Mutating an antibody Fv against a ribonuclease P protein

The starting design was an antibody Fv, modelled against the protein component of ribonuclease P from Candidatus Wolfebacteria. Its VH domain lay across the end of a target helix and the following loop, while its VL domain met the target's N-terminus.

Target sequence: MLQKFFRLPIQEWMKDKKSKTIAIKGNFFIVRKRENGKNFSRFGVLASAKVFRGAVKRNRIKRKIFEAIRVSGLCQIPGKDILISVLPVAAGLPEEKIMESLPIILEKI

Starting design: VH: EVKLLESGGGLVKPGGSLKLSCTASGITISYYGMSWVRQIPEKRLEWVASIYVKGYTNYPDSVAGRFTISRDNVRNILYLQMSSLRSEDTALYYCARYGNFDYWGQGTLVTVSS VL: DIVMTQAAFSNPVTLGTSASISCRSTKSLVDDDGDTYLYWYLQKPGQSPQLLIYQLSNRFSGVPNRFSSSGSGTDFTLRISRVEAEDVGVYYCAQGLQPPYTFGGGTKLEIK

The predicted pose of the binder on its target:
């Protein structure tokens, strides 16, 4: 799972109204990115109760997404804060189906 | 089934150059970080290069400026270009998937000797 | 750099008995969430390394449950219950907390 040092504090993201945000939309995810001025990148994951009923399922998918980010090496790349949200269209799909599309959108960041 | 197969090793004189290849099947390497790890003949494993999704690279000081990791995402091949080779670079070179090093190739031997 | 230290040889063991392999790091491998970035690899004779354990205690797919790993932030132990002949090889610990990612020198498992 992704080390906490590389995790984006989502509360700080939501408070920041000034930074330019670029969005990339995939089949089951939307990725929003901002410049952060650091020599590494940070990632946050949103998986709402509207998409995943129950905290256990939400935490399991978040951990899978963070592990995929860790093995991609994207956190070693300078300068970006990245927020990954699971789209409502993913509701009710098997986790494996949702996760199959993640490497594709990570490659586009 | 994931398979990684290294090639391009051989005997080279100090100061020489060599390019290693790692052909991957069962995995799309552009979706992952990839690494080269070498095994010095007497036992030791040493990480020597990583390439990340989006093409950023990282190296330890021991090889920085002499080794270049790259890949061809269309052909699904990982490369290690080695230059200014030294006797201490003699090792068996593996490609592996970055992160957990959960997939390894068979290795290709590089011998740097006069 | 984080130095990983292992003894070069384990105490020889009889087939069917337990073995332990120790590893020490110069820095705690525990992150802020309590995850421990310790890894174990087995290199059987003539083979490349293979992953056994990731993040302290998680067995990689296909690894028998007779392999287990535990430890503190700097002291770690791989335990093999009911050692089999196929377990012969060199066991490496490694840290995945921060670059440069580093390996121990390896511990050779010996059978009596």
């Amino acid at each position: 799972m992704l080390q906490k040092f590389f995790r984006l504090p989502i509360q700080e993201w939501m408070k920041d109204k000034k930074s330019k945000t670029i969005a990339i939309k995939g089949n089951f995810f939307i990725v929003r990115k901002r410049e952060n001025g650091k020599n590494f990148s940070r990632f946050g994951v949103l998986a709402s109760a509207k998409v995943f009923r129950g905290a256990v399922k939400r935490n399991r998918i978040k951990r899978k997404i963070f592990e995929a980010i860790r093995v991609s090496g994207l956190c070693q790349i300078p300068g970006k804060d990245i927020l990954i949200s699971v789209l409502p269209v993913a509701a009710g799909l098997p986790e494996e189906k949702i996760m199959e599309s993640l490497p594709i959108i990570l490659e586009k960041i | 089934e994931v398979k990684l197969l290294e090639s391009g090793g051989g005997l080279v004189k100090p100061g020489g150059s060599l390019k290693l290849s790692c052909t991957a099947s069962g995995i799309t390497i552009s979706y992952y970080g990839m690494s080269w790890v070498r095994q010095i003949p007497e036992k030791r494993l040493e990480w020597v290069a990583s390439i990340y999704v989006k093409g950023y690279t990282n190296y330890p000081d021991s090889v920085a400026g002499r080794f270049t990791i790259s890949r061809d995402n269309v052909r699904n091949i990982l490369y290690l270009q080695m230059s200014s080779l030294r006797s201490e670079d003699t090792a068996l070179y593996y490609c592996a998937r970055y992160g957990n090093f959960d997939y390894w190739g068979q290795g290709t031997l590089v011998t740097v000797s006069s | 750099d984080i130095v990983m230290t292992q003894a070069a040889f384990s105490n020889p063991v009889t087939l069917g008995t337990s073995a332990s392999i120790s590893c020490r790091s110069t820095k705690s491998l525990v992150d802020d969430d309590g995850d421990t970035y310790l890894y174990w690899y087995l290199q059987k004779p003539g083979q490349s390394p293979q992953l056994l354990i990731y993040q302290l205690s998680n067995r990689f797919s296909g690894v028998p449950n007779r392999f287990s790993s535990s430890g503190s932030g700097t002291d770690f132990t791989l335990r093999i219950s009911r050692v089999e002949a196929e377990d012969v090889g060199v066991y490496y610990c490694a840290q995945g907390l921060q670059p440069p990612y580093t390996f121990g020198g390896g511990t050779k498992l010996e059978i009596k």

All structures and outcomes described here were predicted by computation, and none was tested in the laboratory. Residues are numbered sequentially along each chain.

VH G33 and V53 formed backbone hydrogen bonds with target V71 and S72, respectively. VH Y52, K54 and Y56 covered the target's stretch from G73 to P78, and VH N100 hydrogen-bonded to target E67 and R70. VL Y37 met target M1 and Q3, while VL D33 formed a salt bridge with target R7.

Introduced together into the starting design, VH V53L, N58E and N100D produced a predicted gain in binding. The longer VH L53 kept valine's contacts and also reached the hydrophobic target L106. VH E58 brushed target Q76, and VH D100 replaced asparagine's hydrogen bonds with a salt bridge to target R70, despite the like charge of target E67 nearby. This variant could not separate their contributions, and all three mutations passed into the working design, the best so far.

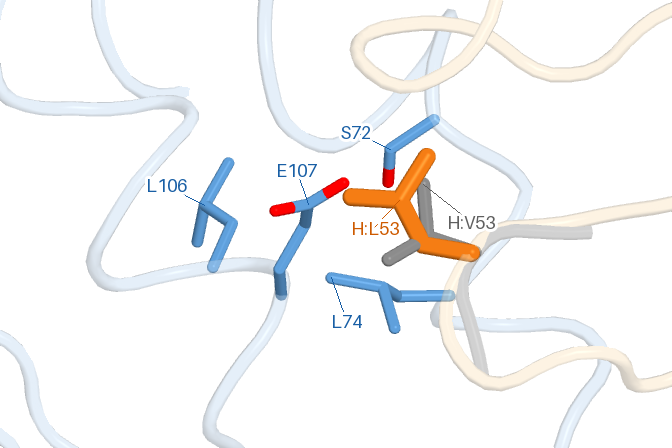
VH V53L beside target S72, L74, L106 and E107, with the old side chain gray, the new one orange and target residues blue. Throughout, dashed lines are the polar contacts of just the one model drawn; the description keeps to bonds found in a majority of the models.

The next variant, VH Y31Q, Y56N and Y98H, was a large predicted regression from the working design. The tyrosines had rested against the target, VH Y31 on P103, VH Y56 on I77 and P78, and VH Y98 on V71 and G73. Smaller, more polar side chains probably covered these largely nonpolar surfaces poorly, but the variant could not be placed reliably, and no single mutation could be blamed.

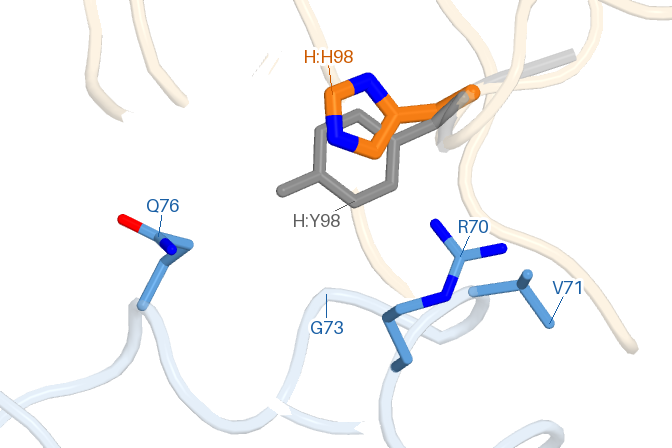
VH Y98H, laid onto the earlier design's pose, with target R70, V71, G73 and Q76.

For VH Y56K alone, the computed outcome was strongly negative for binding. The ring had lain against target I77 and P78, and with lysine no dependable binding arrangement emerged. A flexible, charged side chain was presumably a poor substitute for a flat aromatic face on this hydrophobic patch.

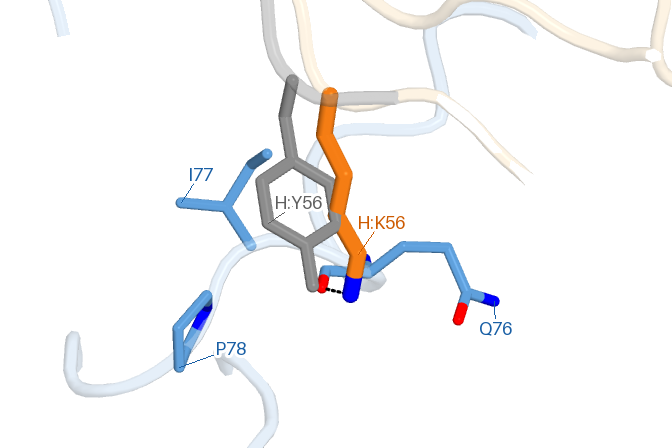
VH Y56K with target Q76, I77 and P78.

According to the model, binding after VH G99D moved sharply downward. Glycine had only grazed target R70. Although aspartate can pair with arginine, the variant's position on the target was uncertain, suggesting that its bulk or its charge, next to VH D100, was poorly accommodated.

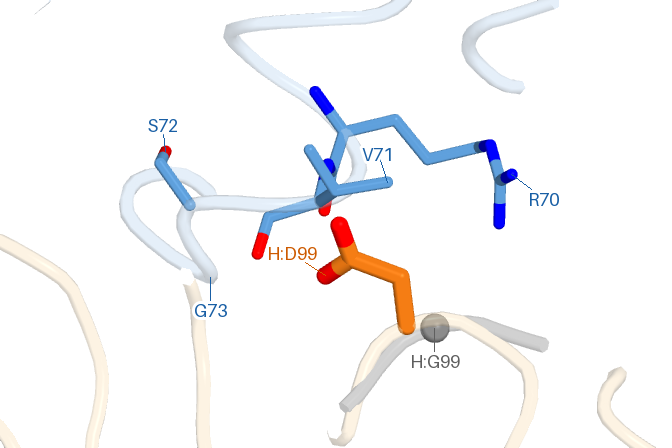
VH G99D, laid onto the earlier design's pose, with target R70, V71, S72 and G73.

In the VH Y31F variant, the predicted interaction was essentially preserved. Phenylalanine leaned on target P103 as tyrosine had, so the hydroxyl appeared to add little. The working design kept tyrosine.

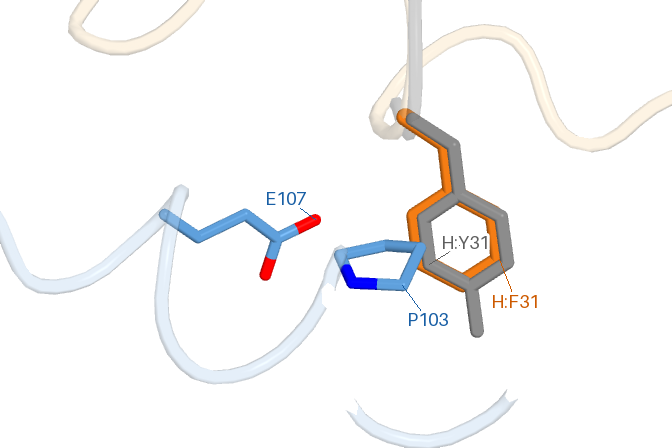
VH Y31F with target P103 and E107.

Introduced into the working design, VH Y52W produced a large loss in predicted binding. Tyrosine had fitted against target G73 and Q76, whereas tryptophan yielded no trustworthy complex. Glycine lets a ring approach the backbone closely, and the larger indole may have been too much for that fit.

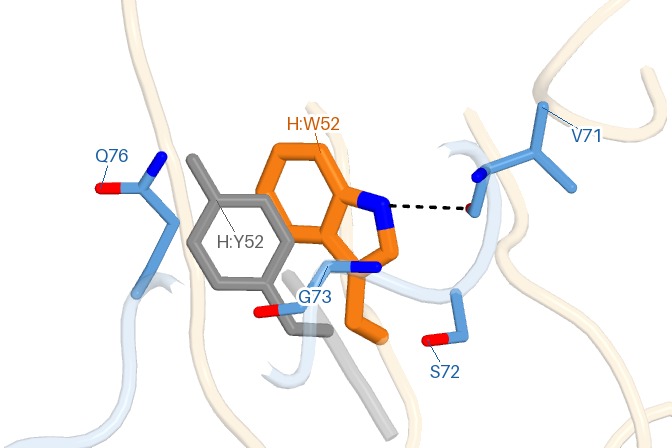
VH Y52W with target V71, S72, G73 and Q76.

VH D100N, a return to the starting residue, was a step back in modelled binding. The salt bridge to target R70 became a hydrogen bond. Attraction to that arginine therefore seemed to outweigh repulsion from target E67, supporting a role for aspartate in the first variant's gain.

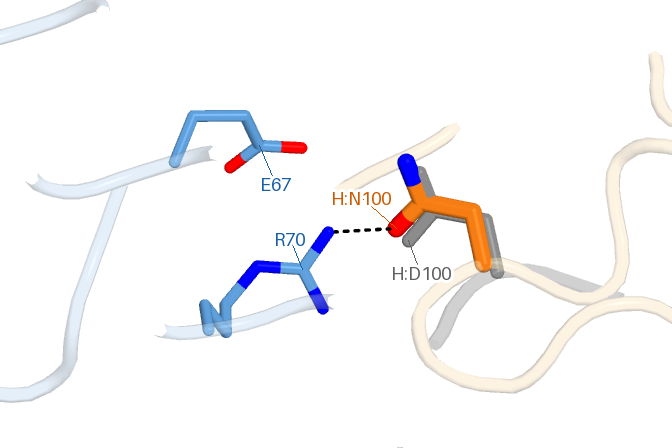
VH D100N with target E67 and R70.

For VH G99A, the computed outcome was positive, and the mutation joined the working design. Alanine made only glancing contact with target R70, as glycine had, so the contacts did not explain the gain. A methyl group may have steadied the loop without aspartate's bulk or charge.

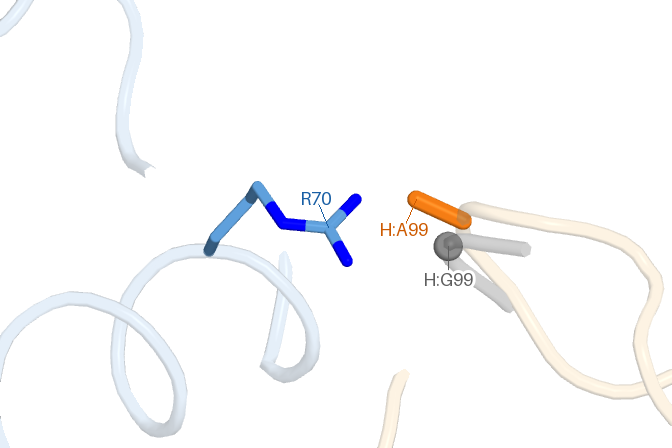
VH G99A with target R70.

Modelled binding after VL D33S moved neither clearly up nor down. Serine stayed against target K4 but gave up the salt bridge to target R7, suggesting that this ion pair contributed little overall, as is common near solvent. Aspartate was retained.

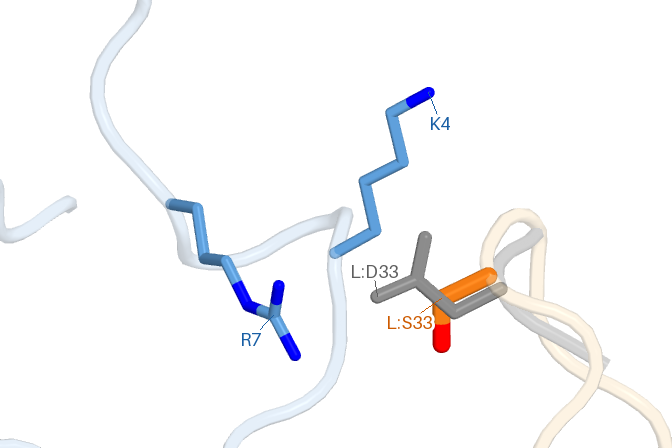
VL D33S with target K4 and R7.

In the VL G34R variant, the predicted interaction was strengthened, and the mutation was carried forward. Neither glycine nor arginine touched the target consistently, but VL Q55 gained a hydrogen bond to the backbone of target M1. The benefit was perhaps indirect, arising from the shape or charge of this aspartate-rich VL loop.

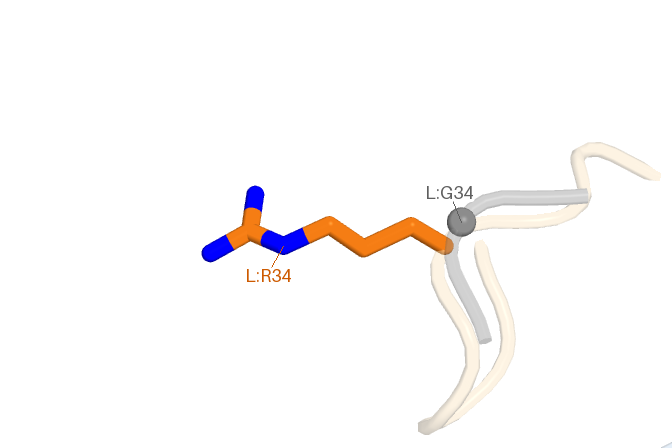
VL G34R, with no target residue near enough to be drawn.

Combining VH Y32L, VH Y56K and VL D33N produced a severe loss in predicted binding. VH Y32 had covered target V71, VH Y56 target I77 and P78, and VL D33 target K4 and R7; the new contacts could not be established. VH Y56K had been damaging alone and may have sufficed here, leaving the other effects unresolved.

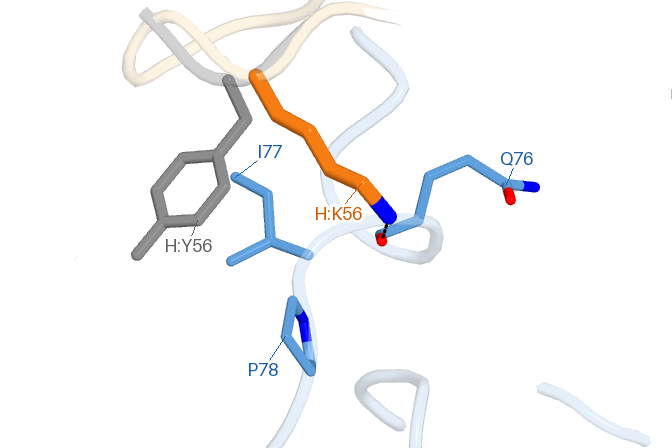
VH Y56K beside target Q76, I77 and P78.

The variant with VH G33P, L53V and D100N was a major predicted regression and had no well-defined placement. Proline lacks an amide hydrogen and restricts the backbone, which could have disrupted the hydrogen bond between VH G33 and target V71. The two reversions also removed the side chains that had reached target L106 and paired with the charge of target R70. Their separate shares remained unknown.

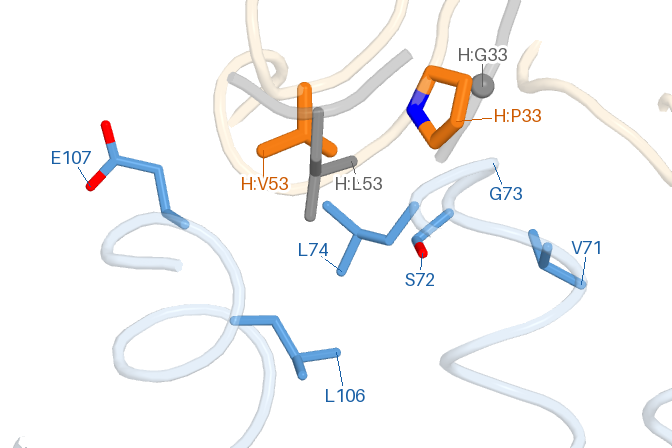
VH L53V and G33P with target V71, S72, G73, L74, L106 and E107.

For VL Y39R, the computed outcome was about flat. Tyrosine had skimmed target R70, and arginine made no lasting contact, consistent with a position that carried little of the interface. The mutation was not kept.

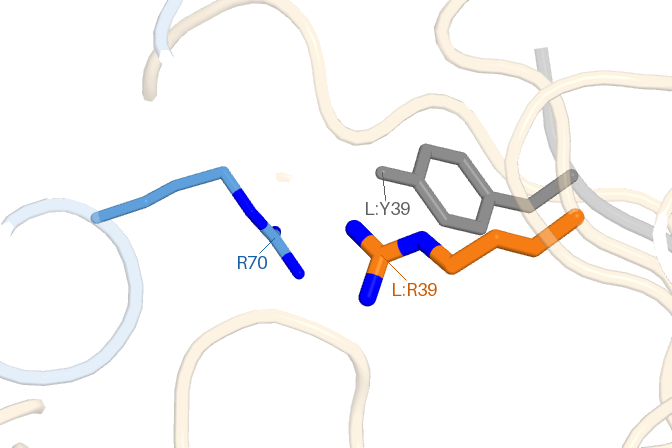
VL Y39R with target R70.

In the model, binding after VL Q98F moved upward, and the mutation entered the working design. Glutamine had made no regular contact, whereas phenylalanine settled against target F5, plausibly burying nonpolar surface between the rings. Hydrogen bonds also formed between VH E58 and target Q76 and between the VL G96 backbone and target Q3, while that between VL Q55 and target M1 disappeared.

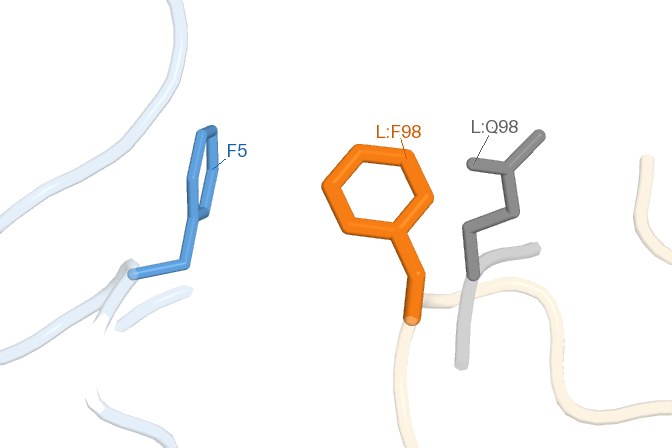
VL Q98F with target F5.

In the variant combining VH Y32F, VH Y98W and VL Y37V, the predicted interaction was greatly weakened. VH F32 still met target V71, and VH W98 kept target V71 and G73 while reaching Q76. VL V37, however, lost tyrosine's hydrogen bond to the target M1 backbone and scarcely reached target Q3. Elsewhere, VL Y101 gained a hydrogen bond to target Q76, but VH E58 no longer nestled against that residue, VL D31 lost its packing with target K4, and VL G96 its bond to target Q3. A looser hold on the N-terminus was a plausible cause, although no mutation was isolated.

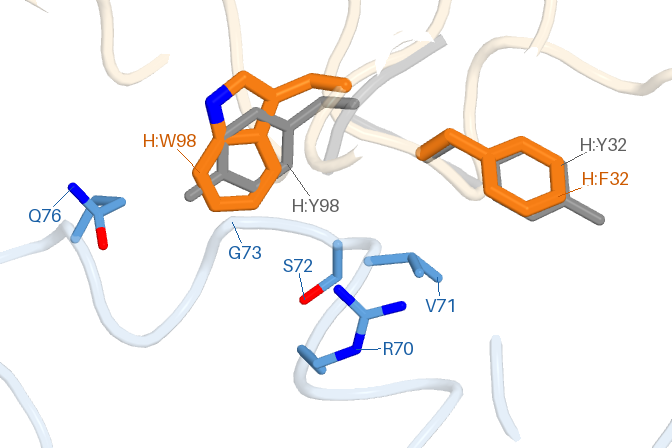
VH Y98W and Y32F with target R70, V71, S72, G73 and Q76.

The best design overall thus carried VH V53L, N58E, G99A and N100D with VL G34R and Q98F. Its interface was modelled with confidence, and it was predicted to bind far better than the starting design.

Final design: VH: EVKLLESGGGLVKPGGSLKLSCTASGITISYYGMSWVRQIPEKRLEWVASIYLKGYTEYPDSVAGRFTISRDNVRNILYLQMSSLRSEDTALYYCARYADFDYWGQGTLVTVSS VL: DIVMTQAAFSNPVTLGTSASISCRSTKSLVDDDRDTYLYWYLQKPGQSPQLLIYQLSNRFSGVPNRFSSSGSGTDFTLRISRVEAEDVGVYYCAQGLFPPYTFGGGTKLEIK

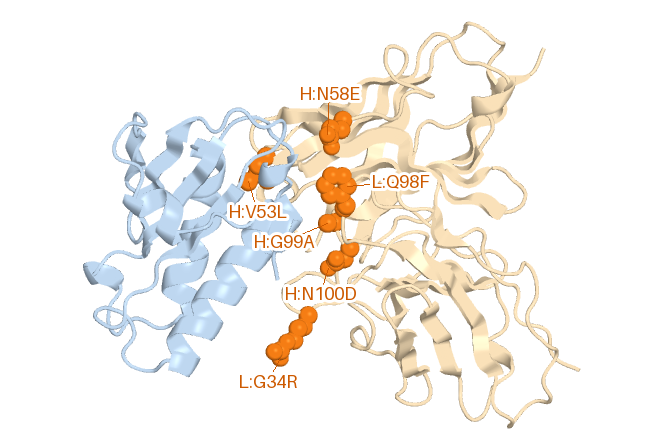
The final complex, with the target pale blue, the binder pale orange and side chains that differ from the start shown as orange spheres.

Against this target, the predictions favored a binder that covered the stretch from target V71 to P78 with well-fitted nonpolar surfaces. That meant tyrosines at VH 52 and 56, accompanied in the best design by VH Y32, L53 and Y98 and a backbone hydrogen bond from VH G33, although these four were changed only in combinations. They also favored aspartate at VH 100 opposite target R70, and a small, neutral alanine at VH 99. At the target's N-terminus, they favored phenylalanine at VL 98 against target F5, arginine at VL 34 for less obvious reasons and, tentatively, keeping VL Y37. VH 31, VL 33 and VL 39 tolerated the single mutations tried. The changes the predictions most clearly argued against were a larger ring at VH 52, lysine at VH 56, aspartate at VH 99 and loss of the negative charge at VH 100.